User: What surface does this nanobody cover on its target, an SRPBCC family protein from an unclassified Pseudomonas?

Target: MLEQSVAEIYIEAPINAVYDYATQPEHWPQWHPTSLRADVGDGGTPASDVQFVEVVDLMGVELTLNHRVVLDERPLAFATQFTSSKGQGSVRYDLHHQGTGTLFKRTLTYELNEPLPKLNVRMRDISAQAMANLQRRVEALRGA

Starting binder: EVQLVESGGGLVQAGGSLRLSCVASGITIDDDIMAWYRQPPGNERDWVATIDGDDIEYADSVKGRFTVSRDNAKNTLYLQMNSLEPEDTATYYCWDFNNDIWGQGTLVTVSS

Computed backbone of the complex, before any changes:
Amino acid sequence: MLEQSVAEIYIEAPINAVYDYATQPEHWPQWHPTSLRADVGDGGTPASDVQFVEVVDLMGVELTLNHRVVLDERPLAFATQFTSSKGQGSVRYDLHHQGTGTLFKRTLTYELNEPLPKLNVRMRDISAQAMANLQRRVEALRGA
Amino acid sequence: EVQLVESGGGLVQAGGSLRLSCVASGITIDDDIMAWYRQPPGNERDWVATIDGDDIEYADSVKGRFTVSRDNAKNTLYLQMNSLEPEDTATYYCWDFNNDIWGQGTLVTVSS
Repeated sequence: MLEQSVAEIYIEAPINAVYDYATQPEHWPQWHPTSLRADVGDGGTPASDVQFVEVVDLMGVELTLNHRVVLDERPLAFATQFTSSKGQGSVRYDLHHQGTGTLFKRTLTYELNEPLPKLNVRMRDISAQAMANLQRRVEALRGA
Repeated sequence: EVQLVESGGGLVQAGGSLRLSCVASGITIDDDIMAWYRQPPGNERDWVATIDGDDIEYADSVKGRFTVSRDNAKNTLYLQMNSLEPEDTATYYCWDFNNDIWGQGTLVTVSS
């Protein structure tokens, strides 16, 4: 069963600053609560077709996600597809100018090999926290 | 060897009760997310219930009739099945989400 978690937040920062921070997977542990680490080599934003590994903590279970970048349209859109031992999915970022800042939208789409009925609710709560963390991190870096 | 072994299945008349056990060996299931699934003859495997700590969820078809519990001292997951109906006839499996391990199943047959 395919599940989706969509979250959106306004960030008071220029769109390039938001894009460049959010699309570097080695930053993900700094703002996404389930991300433990990612390894992209040079630590920058990976280009289309680049593959990389992220390790996440999914409800107490450490899980390796194998990502491939499928969209790289700086500064407006970024997406990966990923696989793991427990399922597969994609993450997509969409960015838009709004006022003096940026509207940032993150869409997580996933399908577990064996679905857990409550997981979508837990992922929604985690996604909301991730958006608040991202906003705080990017605004702090810009204002400092 | 890591395994889950279900037991307690058998033949029961409609309205009856059974308790299934799932004993884990080679792993500890204390904090794991565990589930029960069932596969009716000739059909796809269906979700029955999931336990995650104190959170237990049931499929609508079994809610109020089935109860999941676990005994950490015995490393065992249970499924208490009451008010059984012929539609509950299936092979019942336990599953450990954390380790991605299935048991071999135990057959429950409910006759009218």

Expert: It covers a hydrophobic patch formed by target M59, V61 and L116, the neighboring K86, the loop from E114 to K118, and R122 on a helix. Numbering is sequential along each chain, with no antibody scheme. Every structure, gain, loss and tie described here is a computational estimate, not a measurement.

User: The first trial makes F97L and N98F in the binder's CDR3. F97 rests against target V61, K86 and L116, with a backbone hydrogen bond to K86, while N98 touches V61. Should this bind worse than the reference, our best design so far?

Expert: Yes, it is predicted to be far worse. No reliable pose emerges, and the two replacements cannot be separated here.

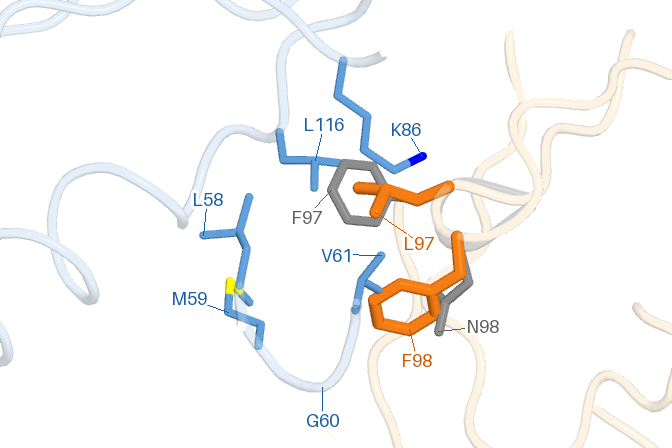
F97L and N98F overlaid near target M59, V61, K86 and L116, with old side chains gray, new ones orange and target residues blue. Dashes in these pictures mark polar contacts in a single prediction; the discussion ignores those that don't recur across predictions.

User: Take W95Y, N98I and D100E in CDR3. W95 lies against target E114, N98 against V61, and D100 grazes S85 and K86. Better, worse or the same?

Expert: Far worse, by prediction. The binder's placement is uncertain, so contacts cannot explain why.

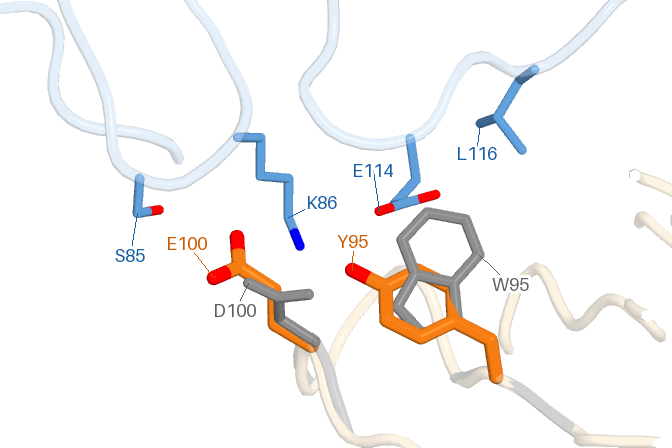
W95Y and D100E overlaid near target S85, K86, E114 and L116.

User: Binder I33, in CDR1, contacts target M59 and L116. How would I33S with F97L change engagement?

Expert: Modelled engagement weakens greatly, with no dependable pose. Both replacements shrink side chains facing the hydrophobic patch, which may leave it poorly covered.

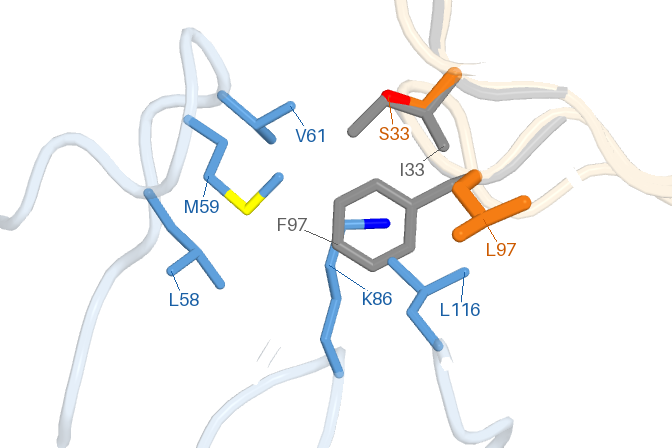
F97L and I33S overlaid near target M59, V61, K86 and L116.

User: In CDR2, D52 forms a salt bridge with target R122, and E57 lies against K118. Do D52N, E57H and F97W improve affinity?

Expert: No, predicted affinity drops, and the pose is unresolved. Removing two acids beside basic target residues might contribute, but no replacement is isolated.

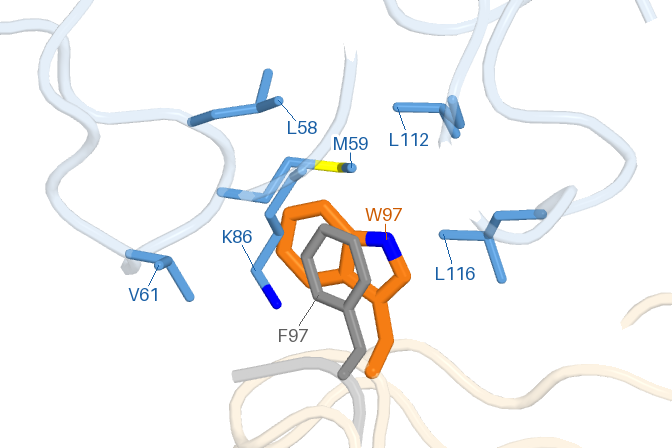
F97W near target L58, M59, V61, K86, L112 and L116.

User: Does F97L alone, replacing the ring against target V61, K86 and L116, make the binder less effective?

Expert: Yes, far less effective in the prediction, with no trustworthy pose. Leucine is hydrophobic too, so this site probably needs a broad aromatic face.

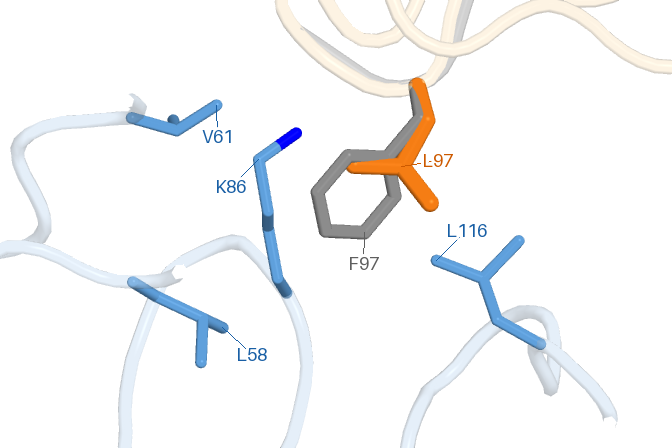
F97L overlaid near target L58, V61, K86 and L116.

User: Is the binder improved by D52R, W95V and D100G, at positions facing target R122, E114 and K86 respectively?

Expert: It appears not; predicted binding worsens sharply and no pose is convincing. Arginine could repel R122, and valine offers E114 less surface, but either cause is conjecture.

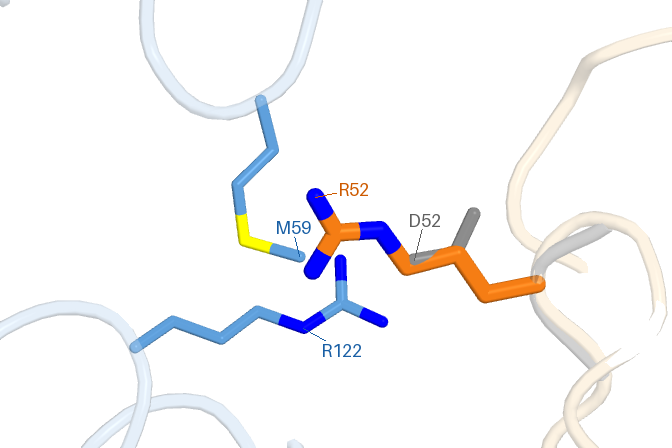
D52R overlaid near target M59 and R122.

User: T50, in CDR2, only brushes target L116 and P117. Should T50W, with E57Y beside K118 and F97W on the hydrophobic patch, bind worse than the reference?

Expert: No, it should bind better, and it becomes the reference. W50 presses against L116 and R122 and hydrogen-bonds to the P117 backbone. Y57 still meets K118, while W97 keeps the old contacts and adds L58 and M59. Binder D52 now also packs against R122, though D55 loses its salt bridge to K118. The larger rings probably fill the interface better, but this trial cannot apportion credit.

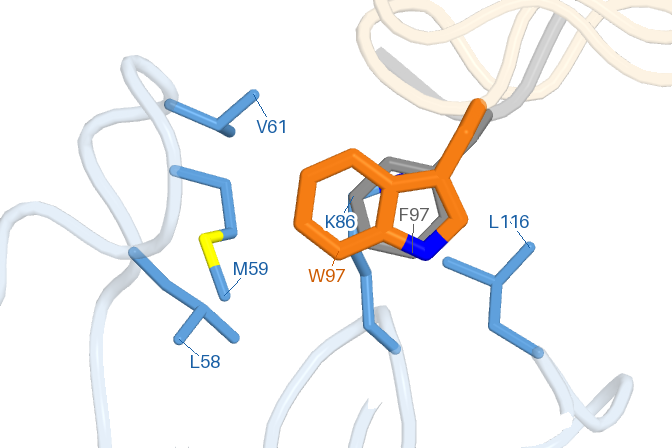
F97W near target L58, M59, V61, K86 and L116.

User: With D52 paired to target R122 and W97 spanning the patch, is D52E plus W97V better, worse or the same?

Expert: Worse, as computed, and without a credible pose. Glutamate preserves the charge, so the lost ring is the likelier cause, although the longer acid could also fit poorly.

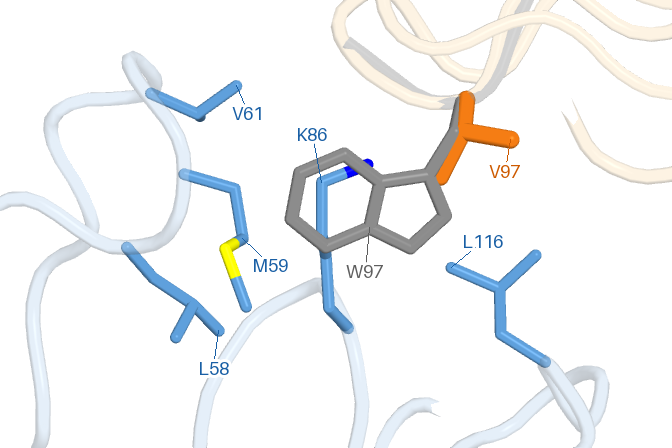
W97V overlaid near target L58, M59, V61, K86 and L116.

User: How would W50E, W97F and D100Y change engagement? W50 holds target L116, P117 and R122, W97 covers the patch, and D100 skims K86.

Expert: Predicted engagement weakens greatly, leaving the pose uncertain. Phenylalanine serves at 97 in the starting design, so suspicion falls more on an acid beside L116 or on the bulk of Y100.

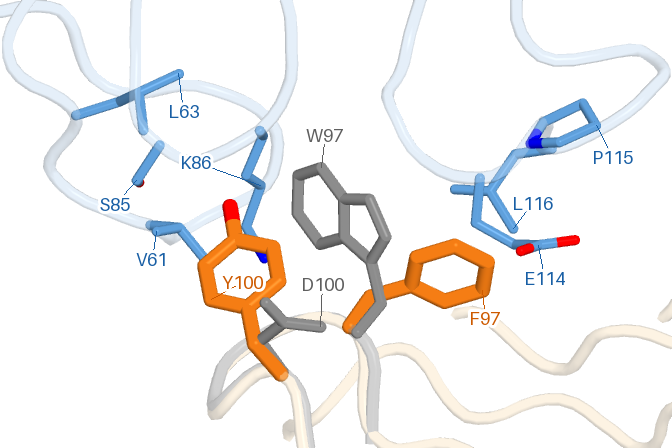
W97F and D100Y overlaid near target V61, K86, E114 and L116.

User: Y58, in CDR2, has only slight contact with target K118, as D100 has with K86, while N98 touches V61. Do Y58R, N98E and D100I improve affinity?

Expert: No, computed affinity drops. With no reliable pose, the cause stays open.

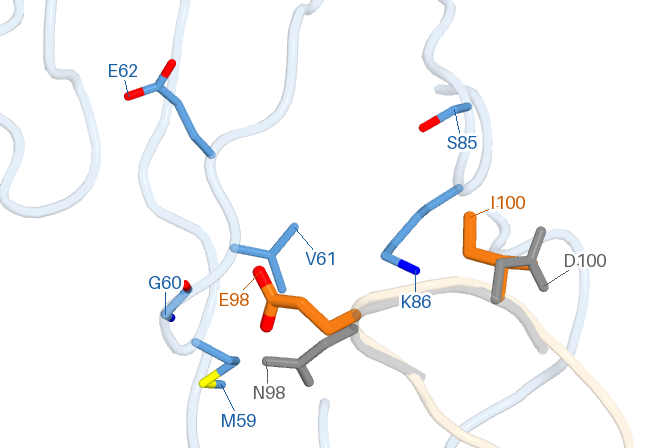
N98E and D100I overlaid near target M59, V61, S85 and K86.

User: In the reference, I33 contacts only target M59. Does I33L make the binder less effective?

Expert: No, it is predicted to be more effective and is carried forward. L33 reaches both M59 and L116. Binder W97 gains hydrogen bonds to the backbone of target L58 and M59, and binder D60 forms a salt bridge with K118. Moving the side chain's branch outward seems to let the interface settle more snugly.

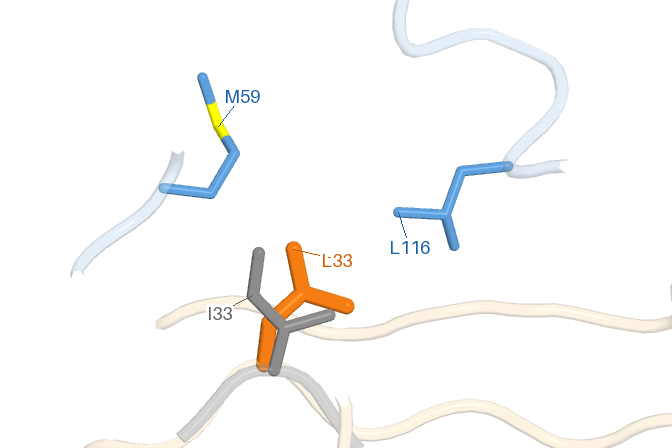
I33L near target M59 and L116.

User: Is the binder improved by D52I, Y57M and Y58D? D52 pairs with target R122, Y57 lies against K118, and Y58 grazes it.

Expert: It appears not; modelled binding worsens. I52 touches M59 instead of R122, M57 meets K118 and V121, and D58 makes a backbone hydrogen bond to K118. W97 loses its bonds to L58 and M59 and its contact with L112. The new contacts probably fail to repay those losses and the missing salt bridge.

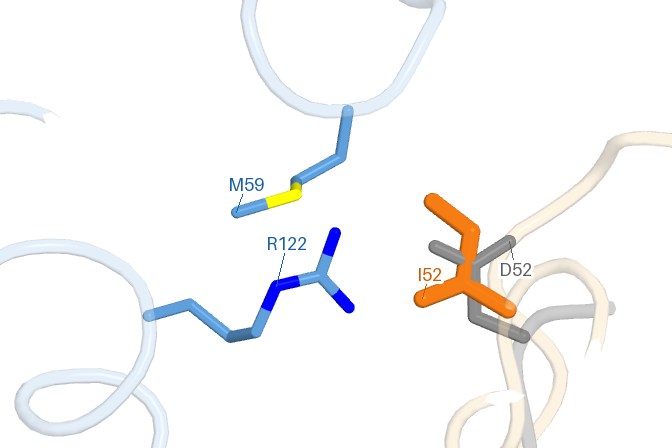
D52I near target M59 and R122.

User: N98 sits against target V61. Should N98V bind worse than the reference?

Expert: No, it should bind about the same, so the reference stays. Valine also meets V61, and its greater hydrophobicity seems to add little.

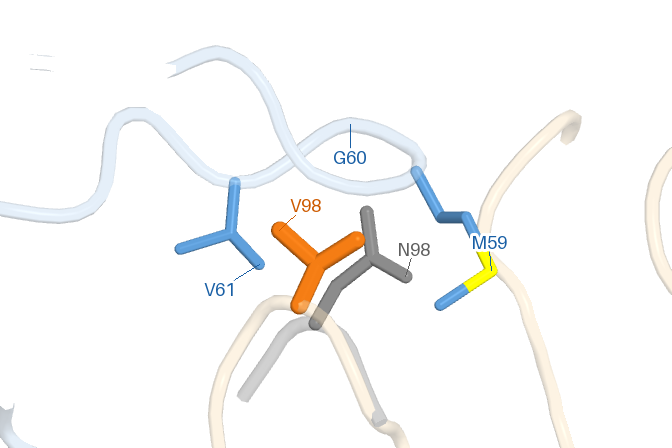
N98V near target M59, G60 and V61.

User: W97 touches target L58, M59, V61, K86, L112 and L116, and N98 touches V61. Is W97Q with N98D better, worse or the same?

Expert: Far worse, in the prediction. The binder adopts a different pose, where Q97 meets M59 and hydrogen-bonds to R122, and D98 forms a salt bridge with R122. Two polar residues probably cannot hold CDR3 on the hydrophobic patch.

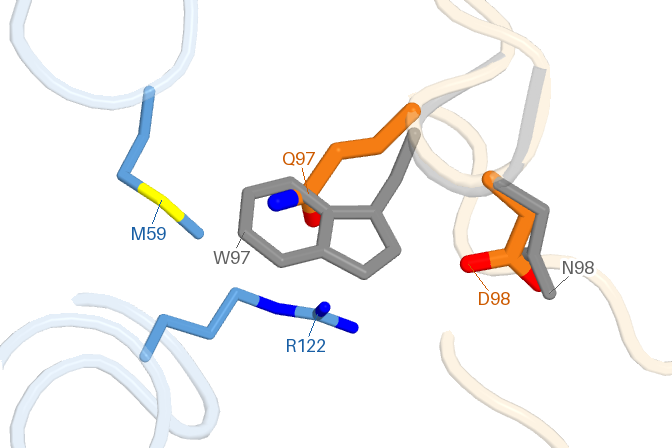
W97Q and N98D near target M59 and R122, with the old binder laid onto the new pose.

User: W50 lies against target L116, L119 and R122 and bonds to the P117 backbone. How would W50T change engagement?

Expert: It greatly weakens predicted engagement. Threonine just brushes L116, and binder D52 no longer packs against R122. This lone reversal shows how much the reference depends on W50, probably for both its bulk and its ring NH.

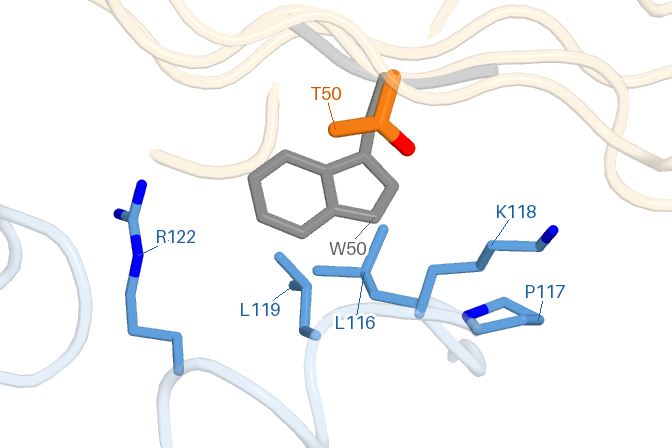
W50T near target L116, P117, K118, L119 and R122.

User: D55, in CDR2, forms a salt bridge with target R122, and N98 contacts V61. Does D55G with N98V improve affinity?

Expert: Yes, predicted affinity improves, and both are kept. V98 stays on V61, and G55 hardly reaches R122. Instead, binder D54 takes up the salt bridge, Y57 hydrogen-bonds to R122, and W50 gains K118. The D60–K118 bridge is lost, as is packing of D52 on R122 and W95 on L116. Since N98V alone is neutral, glycine probably helps by letting CDR2 rearrange, though it is never tried separately.

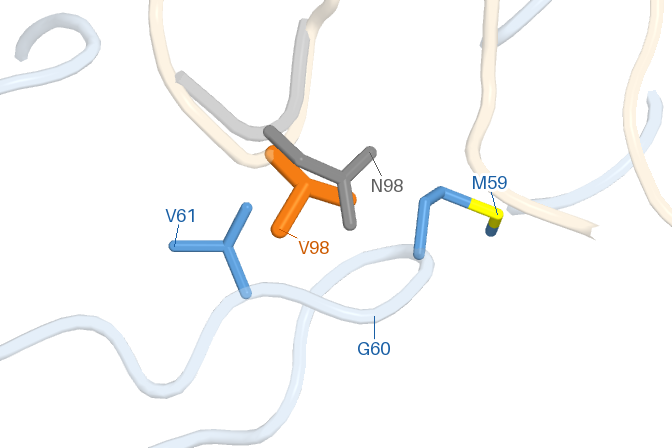
N98V near target M59, G60 and V61.

User: Which design is best overall?

Expert: This one, carrying I33L, T50W, D55G, E57Y, F97W and N98V. It is predicted to bind far better than the start, with moderate confidence in its interface.

Final binder: EVQLVESGGGLVQAGGSLRLSCVASGITIDDDLMAWYRQPPGNERDWVAWIDGDGIYYADSVKGRFTVSRDNAKNTLYLQMNSLEPEDTATYYCWDWVNDIWGQGTLVTVSS

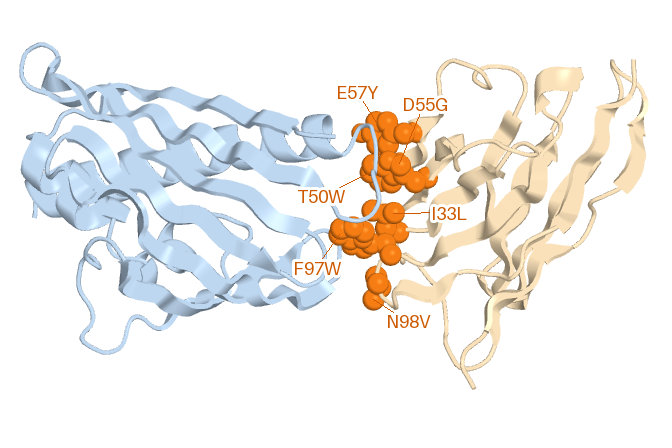
The final complex, with the target pale blue, the binder pale orange and side chains that differ from the start as orange spheres.

User: What does this target want from a binder?

Expert: The predictions favor two large aromatics in the binder: W97 across the patch around target M59, V61 and L116, and W50 against L116 and R122. Both also hydrogen-bond to the target backbone. Leucine suits position 33, while 98 accepts asparagine or valine.

Around target R122, they favor acids at 52 and 54, Y57 and a flexible G55, although none is tested alone. Binder Y37, R45, W95 and W102 surround target E114, and W47 covers P117 and K118.

The clearest things to avoid are threonine at 50 and a nonaromatic residue at 97. Every variant replacing D52 or W95 also fares worse, always alongside other replacements, so keeping both is the cautious choice.